Client: What kind of surface does my binder cover? The target is an integrase DNA-binding domain-containing protein from Sphingomonadaceae, possibly just one domain of it, and the binder is an 80-residue minibinder.

Target sequence: MLSELAVRQAKAKEKDYKLSDSEGLYLFVAKSGRRSWRLKYRFAGKERRLVLGAYPEMSLKQARDRKLEARKLLAEGKDPGPFVRRCRV

Starting binder: SNYSGVNPSEMLKKIKELMIEAGVDPKKFTLKHVKILIDLMEKHPDDVDRIVDDFVNKTGLEQYMAVLHNNFDIIKEAAQ

A model of the two together, with the target as the first chain:
Amino acid sequence: MLSELAVRQAKAKEKDYKLSDSEGLYLFVAKSGRRSWRLKYRFAGKERRLVLGAYPEMSLKQARDRKLEARKLLAEGKDPGPFVRRCRV
Amino acid sequence: SNYSGVNPSEMLKKIKELMIEAGVDPKKFTLKHVKILIDLMEKHPDDVDRIVDDFVNKTGLEQYMAVLHNNFDIIKEAAQ
Repeated sequence: MLSELAVRQAKAKEKDYKLSDSEGLYLFVAKSGRRSWRLKYRFAGKERRLVLGAYPEMSLKQARDRKLEARKLLAEGKDPGPFVRRCRV
Repeated sequence: SNYSGVNPSEMLKKIKELMIEAGVDPKKFTLKHVKILIDLMEKHPDDVDRIVDDFVNKTGLEQYMAVLHNNFDIIKEAAQ
């Protein structure tokens, strides 16, 4: 699992890279230095990846909360992708 | 190019529909941004992470990163 310090100190490298947290949640670090929370999951036999939000606007805690929400939907047999895309009212 | 026959106005319309569905204000997304996105899609075939990151870096429109990334398959289809 990532620490808040590791997330804050993640720096751009020559190529894009990721830092894994847990259960498909990871921090994507672009070579530009932009950082974003992403979720990798499987649904209906397909691997999917979603952007949850940008760091630091979305904190590590908030990203983990979003992951838990998505994992609840997966446990109910629902694809969290439409939920994230639609931002629900 | 896979995108030489694209109708930028129709692609813009589709992207704005996706933004509205996602609850994102489409006001700042215009035809010039569609052109930028197409150029990036040609430069980085099938690399959505690179395309969207470069788009945000060029435009500063961070509010569109998630909707563009998460709907990339639909956007790519609309460009073809």

Consultant: It covers a face of strands and neighbouring loops, where arginines and lysines mingle with hydrophobic side chains, mainly using its third and fourth helices. Every structure and binding outcome here comes from computation, with nothing measured in an experiment. Each step changes the working design, meaning the best binder so far.

Client: The first step is N71G. The binder's Asn71, in helix 4, rests against the target's Arg85. Does glycine give better predicted affinity?

Consultant: Yes, better predicted affinity, so N71G enters the working design. Gly71 only grazes the target's Phe83, but the binder shifts, bringing its Leu18 and Ala22 onto Phe83 and its Asn70 onto Pro82. Removing the side chain probably lets it settle against this hydrophobic loop.

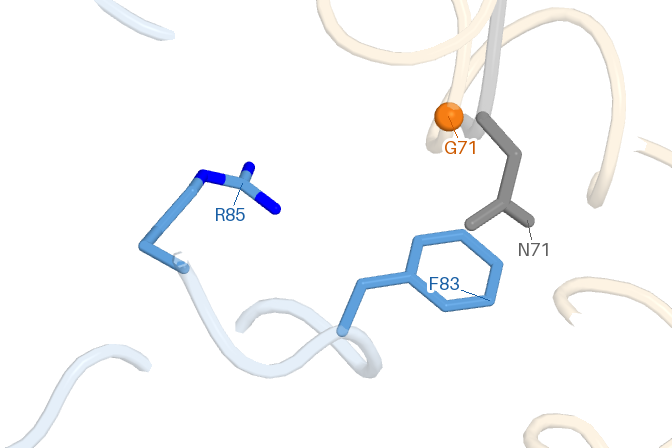
N71G near target Phe83 and Arg85, with the old side chain gray, the new one orange and target residues blue. Each close-up shows one of several predicted models, with close polar atoms joined by dashes; only those that persist from model to model count as bonds in the text.

Client: Assume N70P is introduced. Next door in helix 4, Asn70 touches the target's Leu50, Val51, Pro82 and Phe83 and hydrogen-bonds to Val51's backbone. Is binding predicted to drop?

Consultant: Yes, it's predicted to drop. The binder moves, and Pro70 keeps only Phe83. Proline cannot donate that hydrogen bond and tends to distort helices, and either could contribute.

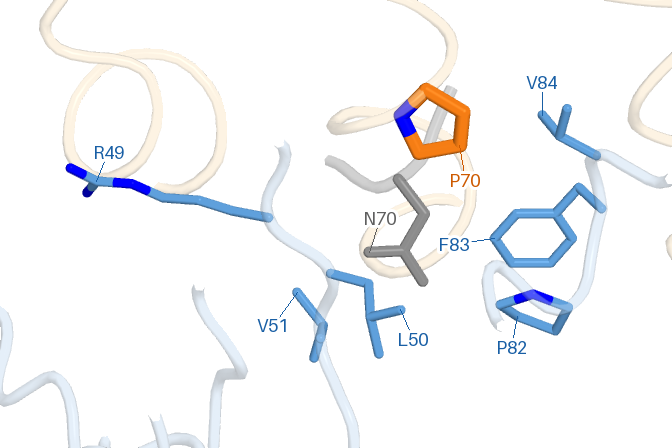
N70P with target residues including Leu50, Val51, Pro82 and Phe83.

Client: Tell me plainly whether N70M, replacing that same asparagine, helps or harms.

Consultant: It harms predicted binding. Met70 lies against the target's Leu50 and Pro82 but loses Val51 and Phe83. Hydrophobic contact apparently cannot replace an amide that pairs with the strand's backbone.

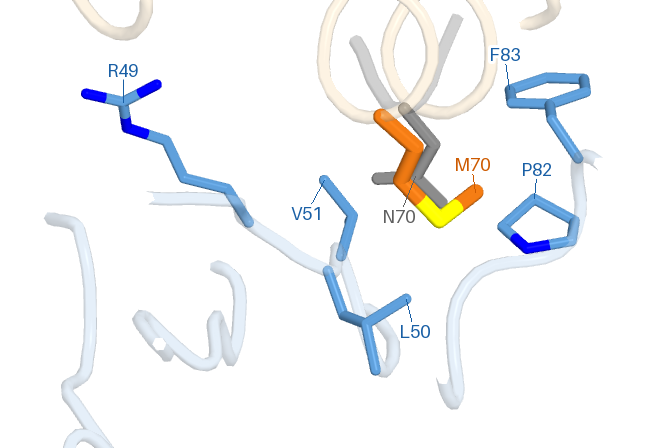
N70M beside target Arg49, Leu50, Val51, Pro82 and Phe83.

Client: Is D53H with I74L an improvement? Asp53 in helix 3 touches the target's Ala30, hydrogen-bonds to Ser32 and forms a salt bridge with Arg34, near the like-charged Asp16. Ile74 in helix 4 touches Phe83.

Consultant: No, a large predicted regression. His53 merely leans on the target's Arg34, while Leu74 keeps Phe83 and adds Arg86. Losing the aspartate's polar contacts is a plausible cause, but the two changes aren't separated.

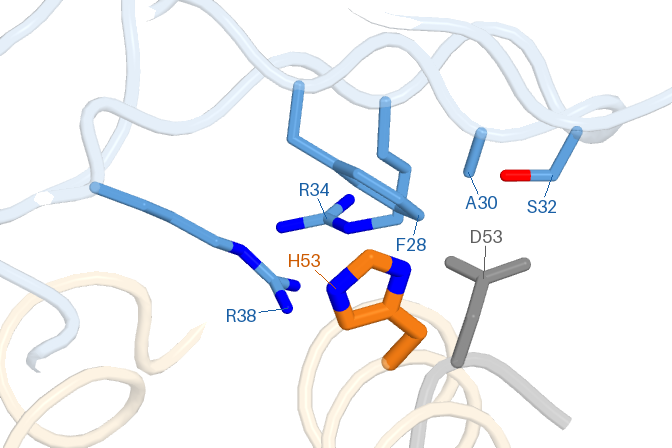
D53H with target Phe28, Ala30, Ser32, Arg34 and Arg38.

Client: Now D49W with R50Y, both in helix 3. Asp49 sits on the target's Phe28 and forms salt bridges with Arg38 and Arg49. Arg50 pairs with the target's Asp16 and brushes Lys31. Is predicted affinity better?

Consultant: No, it's predicted to be far poorer. Trp49 rests on Arg38, and Tyr50 finds no lasting partner. The salt bridges at both positions vanish, which probably explains the combined loss.

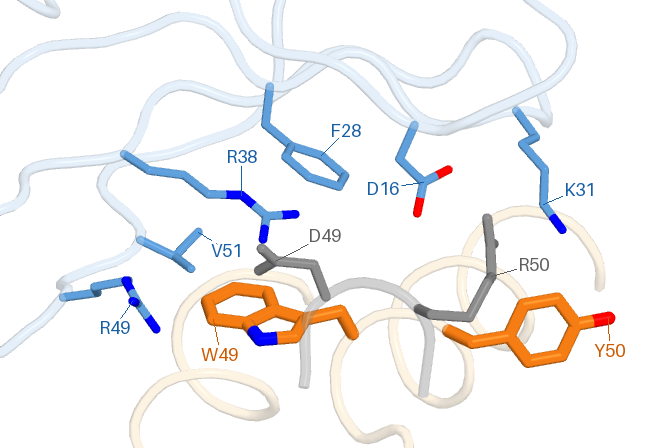
D49W and R50Y with target residues including Asp16, Phe28, Arg38 and Arg49.

Client: Suppose D49W alone replaces that arginine-bound aspartate. Is binding predicted to drop?

Consultant: Yes, steeply, so this change suffices for a large predicted loss. Trp49 touches the target's Phe28 and Arg38, but a neutral ring cannot balance the charge of two arginines, which seems to matter more here.

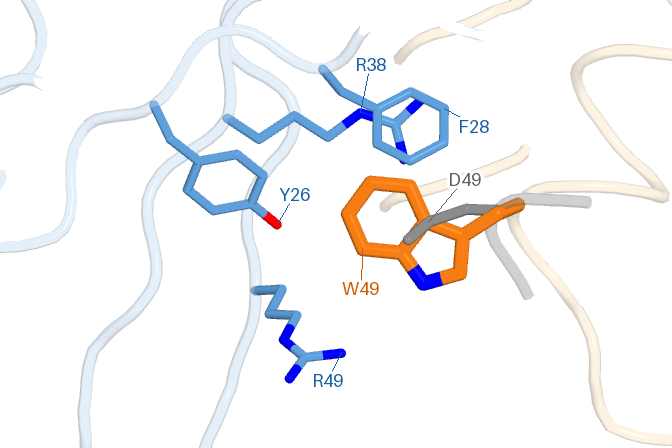
D49W among target Tyr26, Phe28, Arg38 and Arg49.

Client: Does R50K help or harm? It replaces the arginine that pairs with the target's Asp16.

Consultant: It harms, by prediction. Lys50 loses that salt bridge yet stays near the target's positive Lys31. Arginine's longer reach and broader charged tip probably suit Asp16 better.

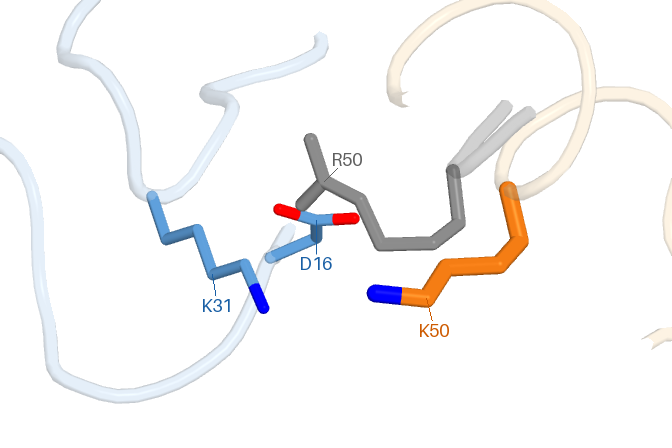
R50K beside target Asp16 and Lys31.

Client: His69 in helix 4 hydrogen-bonds to the target's Arg38 and lies against Arg49 and Val51. Does H69Q represent an improvement?

Consultant: No, a large regression in predicted binding. Gln69 retains only Val51, and the binder's Asn70 loses the target's Leu50. A flexible polar chain may fill this spot less snugly than the ring.

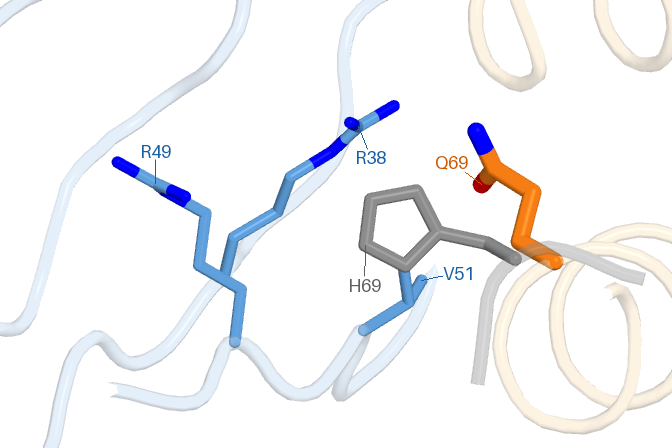
H69Q with target Arg38, Arg49 and Val51.

Client: Glu62, also in helix 4, forms a salt bridge with the target's Arg34. Does E62F raise predicted affinity?

Consultant: No, predicted affinity is much poorer. Phe62 touches Arg34 without pairing with its charge, and the binder's Arg50 loses the target's Asp16. New salt bridges appear elsewhere, so the contacts don't fully explain so large a fall.

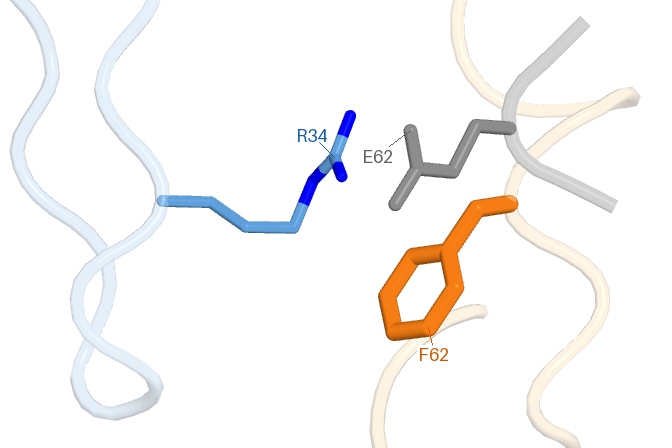
E62F next to target Arg34.

Client: Assume E21V and A22I go in together. Both helix 1 residues touch the target's Phe83. Is binding predicted to fall?

Consultant: Yes, it's predicted to fall. Both keep Phe83, and Ile22 adds Pro82, so the contacts offer no clear reason. Valine and isoleucine form helices less readily than the residues they replace, which might matter.

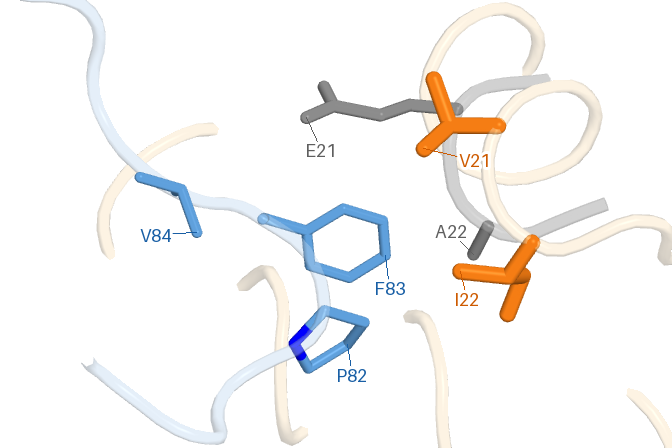
E21V and A22I beside target Pro82, Phe83 and Val84.

Client: What about N70W, replacing the asparagine bonded to the target's Val51 backbone? Help or harm?

Consultant: Harm is the prediction. Trp70 reaches the target's Arg48, Gly81 and Pro82 and hydrogen-bonds to Asp79, but the Val51 bond is gone. The binder shifts, pulling its Leu18 and Ala22 off Phe83, so the ring seems too bulky for the earlier fit.

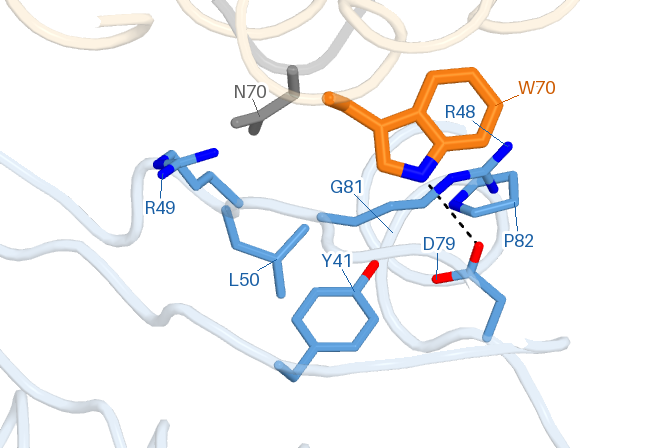
N70W with target residues including Arg48, Asp79, Gly81 and Pro82.

Client: Is R50K with E62R an improvement? The old residues pair with the target's Asp16 and Arg34, respectively.

Consultant: No, a predicted regression. Lys50 again misses Asp16. Arg62 gains a salt bridge to the target's Glu57 and a hydrogen bond to Tyr55's backbone, but sits near the like-charged Arg34. R50K is unfavorable alone, so E62R's share is unclear.

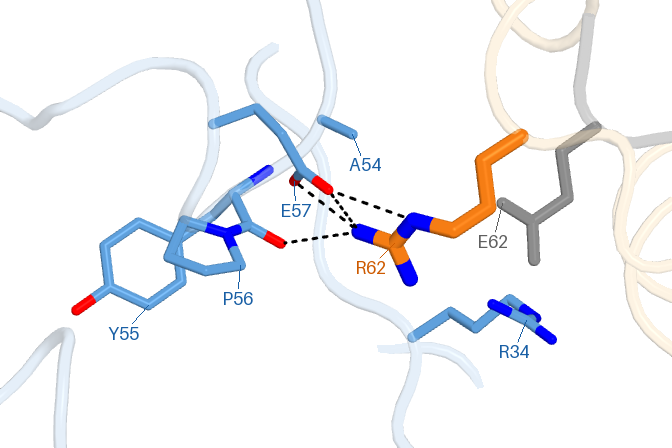
E62R with target residues including Arg34, Tyr55 and Glu57.

Client: Next, N57D with H69V. Asn57 in helix 3 hydrogen-bonds to the target's Arg34, while His69 bonds to Arg38 and touches Arg49 and Val51. Is predicted affinity better than the working design's?

Consultant: Yes, far better predicted affinity, and both changes are carried forward. Asp57 forms a salt bridge with Arg34, which the binder's Glu62 releases. Val69 keeps Arg49 and Val51, and the binder's Asp49 gains a hydrogen bond to the target's Tyr26.

Added negative charge and compact hydrophobic packing could both suit this face, though neither change can be credited alone. Histidine's hydrogen bond is evidently dispensable in this combination, so its loss may not be what troubles glutamine.

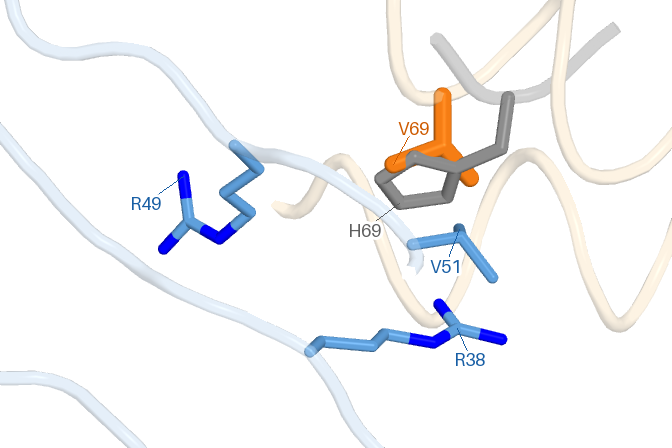
H69V with target Arg38, Arg49 and Val51.

Client: Suppose V56L is introduced, where Val56 in helix 3 leans on the target's Arg34. Is binding predicted to drop?

Consultant: No, it's predicted to stay about level, and the working design keeps valine. Leu56 touches the same arginine. The binder's Glu62 regains its salt bridge while its Ala66 loses the target's Val51, so the extra size seems to bring no net gain.

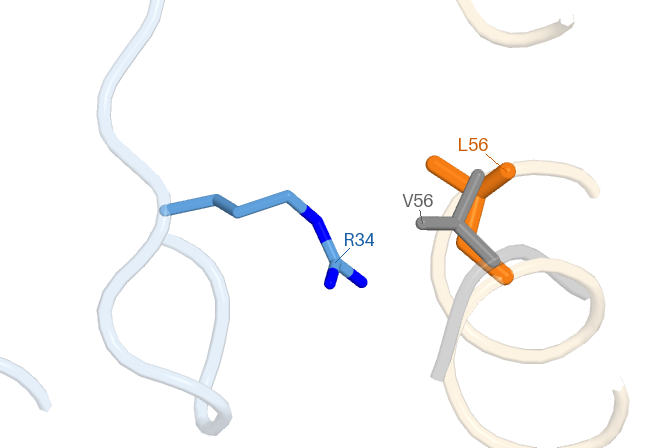
V56L beside target Arg34.

Client: Asp53 now lies on the target's Phe28 and Ala30, with salt bridges to Arg34 and Arg38 and a backbone hydrogen bond to Arg34. Plainly, does D53R help or harm?

Consultant: It harms predicted binding badly. Arg53 keeps Phe28 and pairs with the target's Asp16, but gives up both arginines and crowds the positive Lys31. Reversing the charge likely fits poorly among so many basic residues.

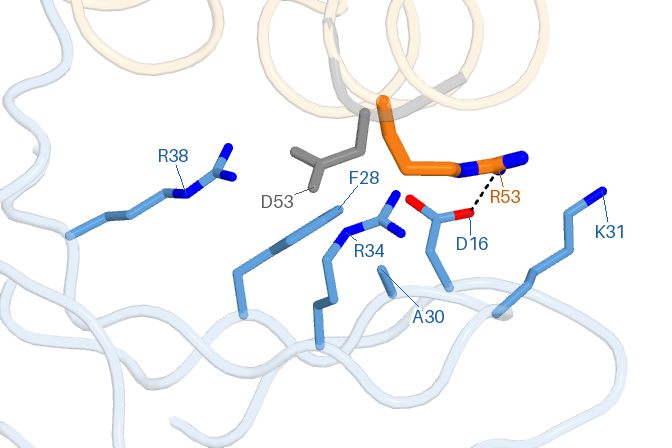
D53R with target residues including Asp16, Lys31, Arg34 and Arg38.

Client: Is N70M an improvement on this newer working design? Asn70 still touches the target's Leu50, Pro82 and Phe83 and bonds to Val51's backbone, and now has a backbone hydrogen bond with Arg48.

Consultant: No, this time the predicted regression is large. Met70 touches only the target's Gly81, and the binder shifts, taking its Leu18, Glu21 and Ala22 off Phe83. Asparagine appears to hold the binder in register with both strand and loop.

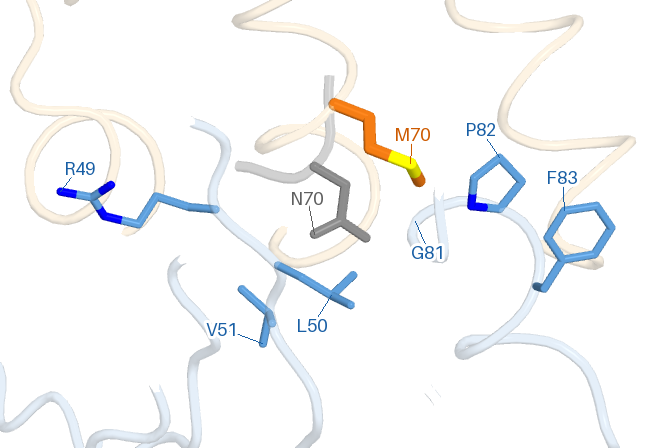
N70M with target residues including Val51, Gly81, Pro82 and Phe83.

Client: Does D49N give better predicted affinity? Asp49 currently bonds to the target's Tyr26, touches Phe28 and has salt bridges to Arg38 and Arg49.

Consultant: No, poorer predicted affinity. Asn49 keeps Phe28 and hydrogen-bonds to Tyr26 and Arg38, but forms no salt bridges. With the shape nearly unchanged, this points to the charge itself.

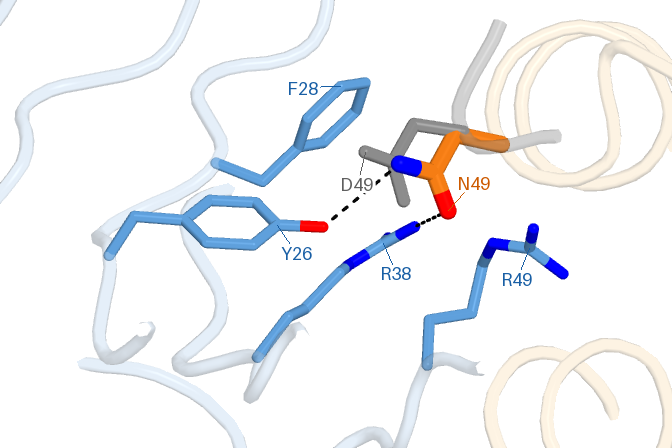
D49N among target Tyr26, Phe28, Arg38 and Arg49.

Client: Assume M65E is introduced. Met65 in helix 4 makes only faint contact with the target's Arg34, Ser36, Arg38 and Val51. Is binding predicted to drop?

Consultant: No, it's predicted to rise, and M65E joins the working design. Glu65 forms salt bridges with both arginines, probably putting a loosely engaged position to use. The binder's Asp53 leaves those arginines and hydrogen-bonds to the backbone of the target's Lys31.

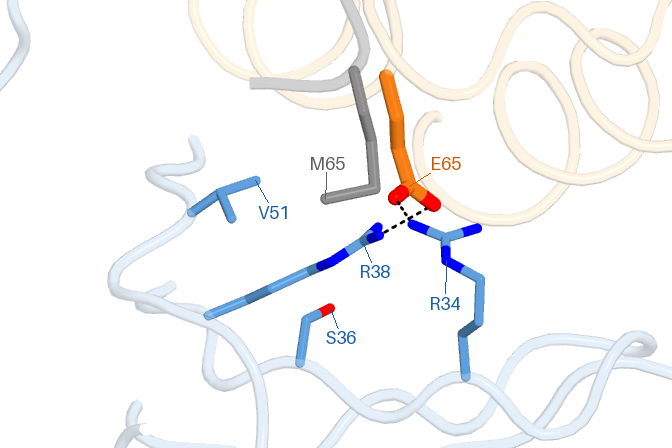
M65E with target Arg34, Ser36, Arg38 and Val51.

Client: Besides that bond, Asp53 now touches the target's Phe28, Ala30 and like-charged Asp16. Does D53V help or harm?

Consultant: It's predicted to do great harm. Val53 keeps Phe28 and Ala30 but loses the backbone bond, and the binder's Asp54 and Asp57 lose the target's Lys31. Aspartate's polar contacts seem to outweigh any repulsion from Asp16.

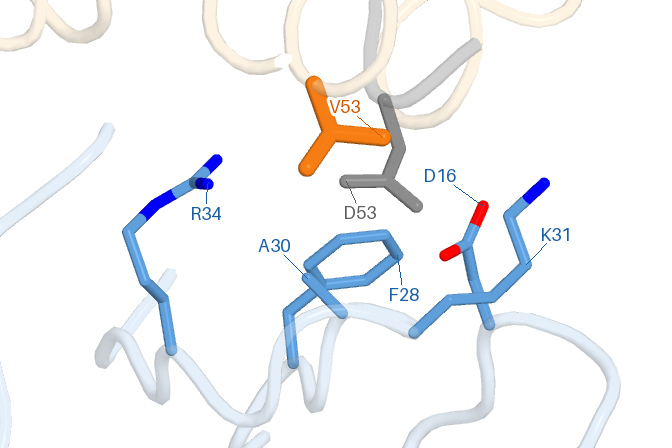
D53V with target Asp16, Phe28, Ala30, Lys31 and Arg34.

Client: Which design comes out best overall?

Consultant: The one carrying N57D, M65E, H69V and N71G. It is predicted to bind far better than the starting binder, and its modelled interface is confident.

Final binder: SNYSGVNPSEMLKKIKELMIEAGVDPKKFTLKHVKILIDLMEKHPDDVDRIVDDFVDKTGLEQYEAVLVNGFDIIKEAAQ

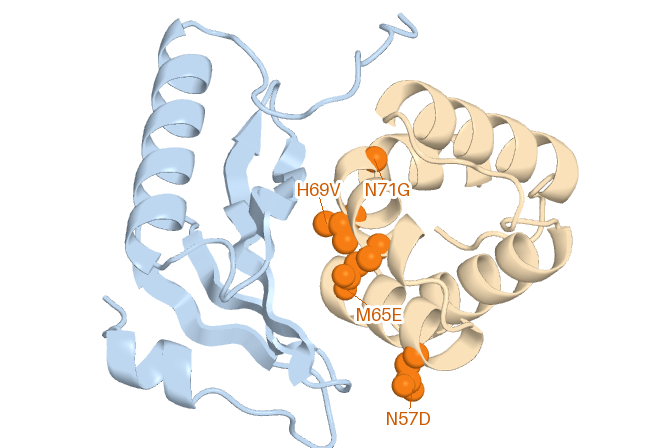
The whole final complex, with the target pale blue, the binder pale orange and side chains that differ from the start as orange spheres.

Client: So what does this target want from a binder?

Consultant: The predictions favor acidic side chains facing its basic surface. The binder's Asp49 pairs with the target's Arg38 and Arg49, Glu65 with Arg34 and Arg38, and Glu62 with Arg34. Its Asp54, Asp73 and Glu77 add salt bridges to Lys31, Arg48 and Lys46, respectively, though their contributions are untested. Binder position 50 is the exception, favoring arginine to reach the target's Asp16.

They also favor short polar side chains that bond to the target's backbone: the binder's Asp53 to Lys31, and its Asn70 to Val51. Glycine at binder position 71 seems to let helix 1 meet the target's Phe83. Val69, on the target's Val51, and Asp57, now against Lys31, are supported only as a pair.

The predictions argue against removing the charge at binder position 49, against aromatic rings at 49, 62 or 70, and against lysine at 50, arginine or valine at 53, glutamine at 69, and proline or methionine at 70. On this surface, they favor keeping a well-placed charge or hydrogen bond over trading it for hydrophobic bulk.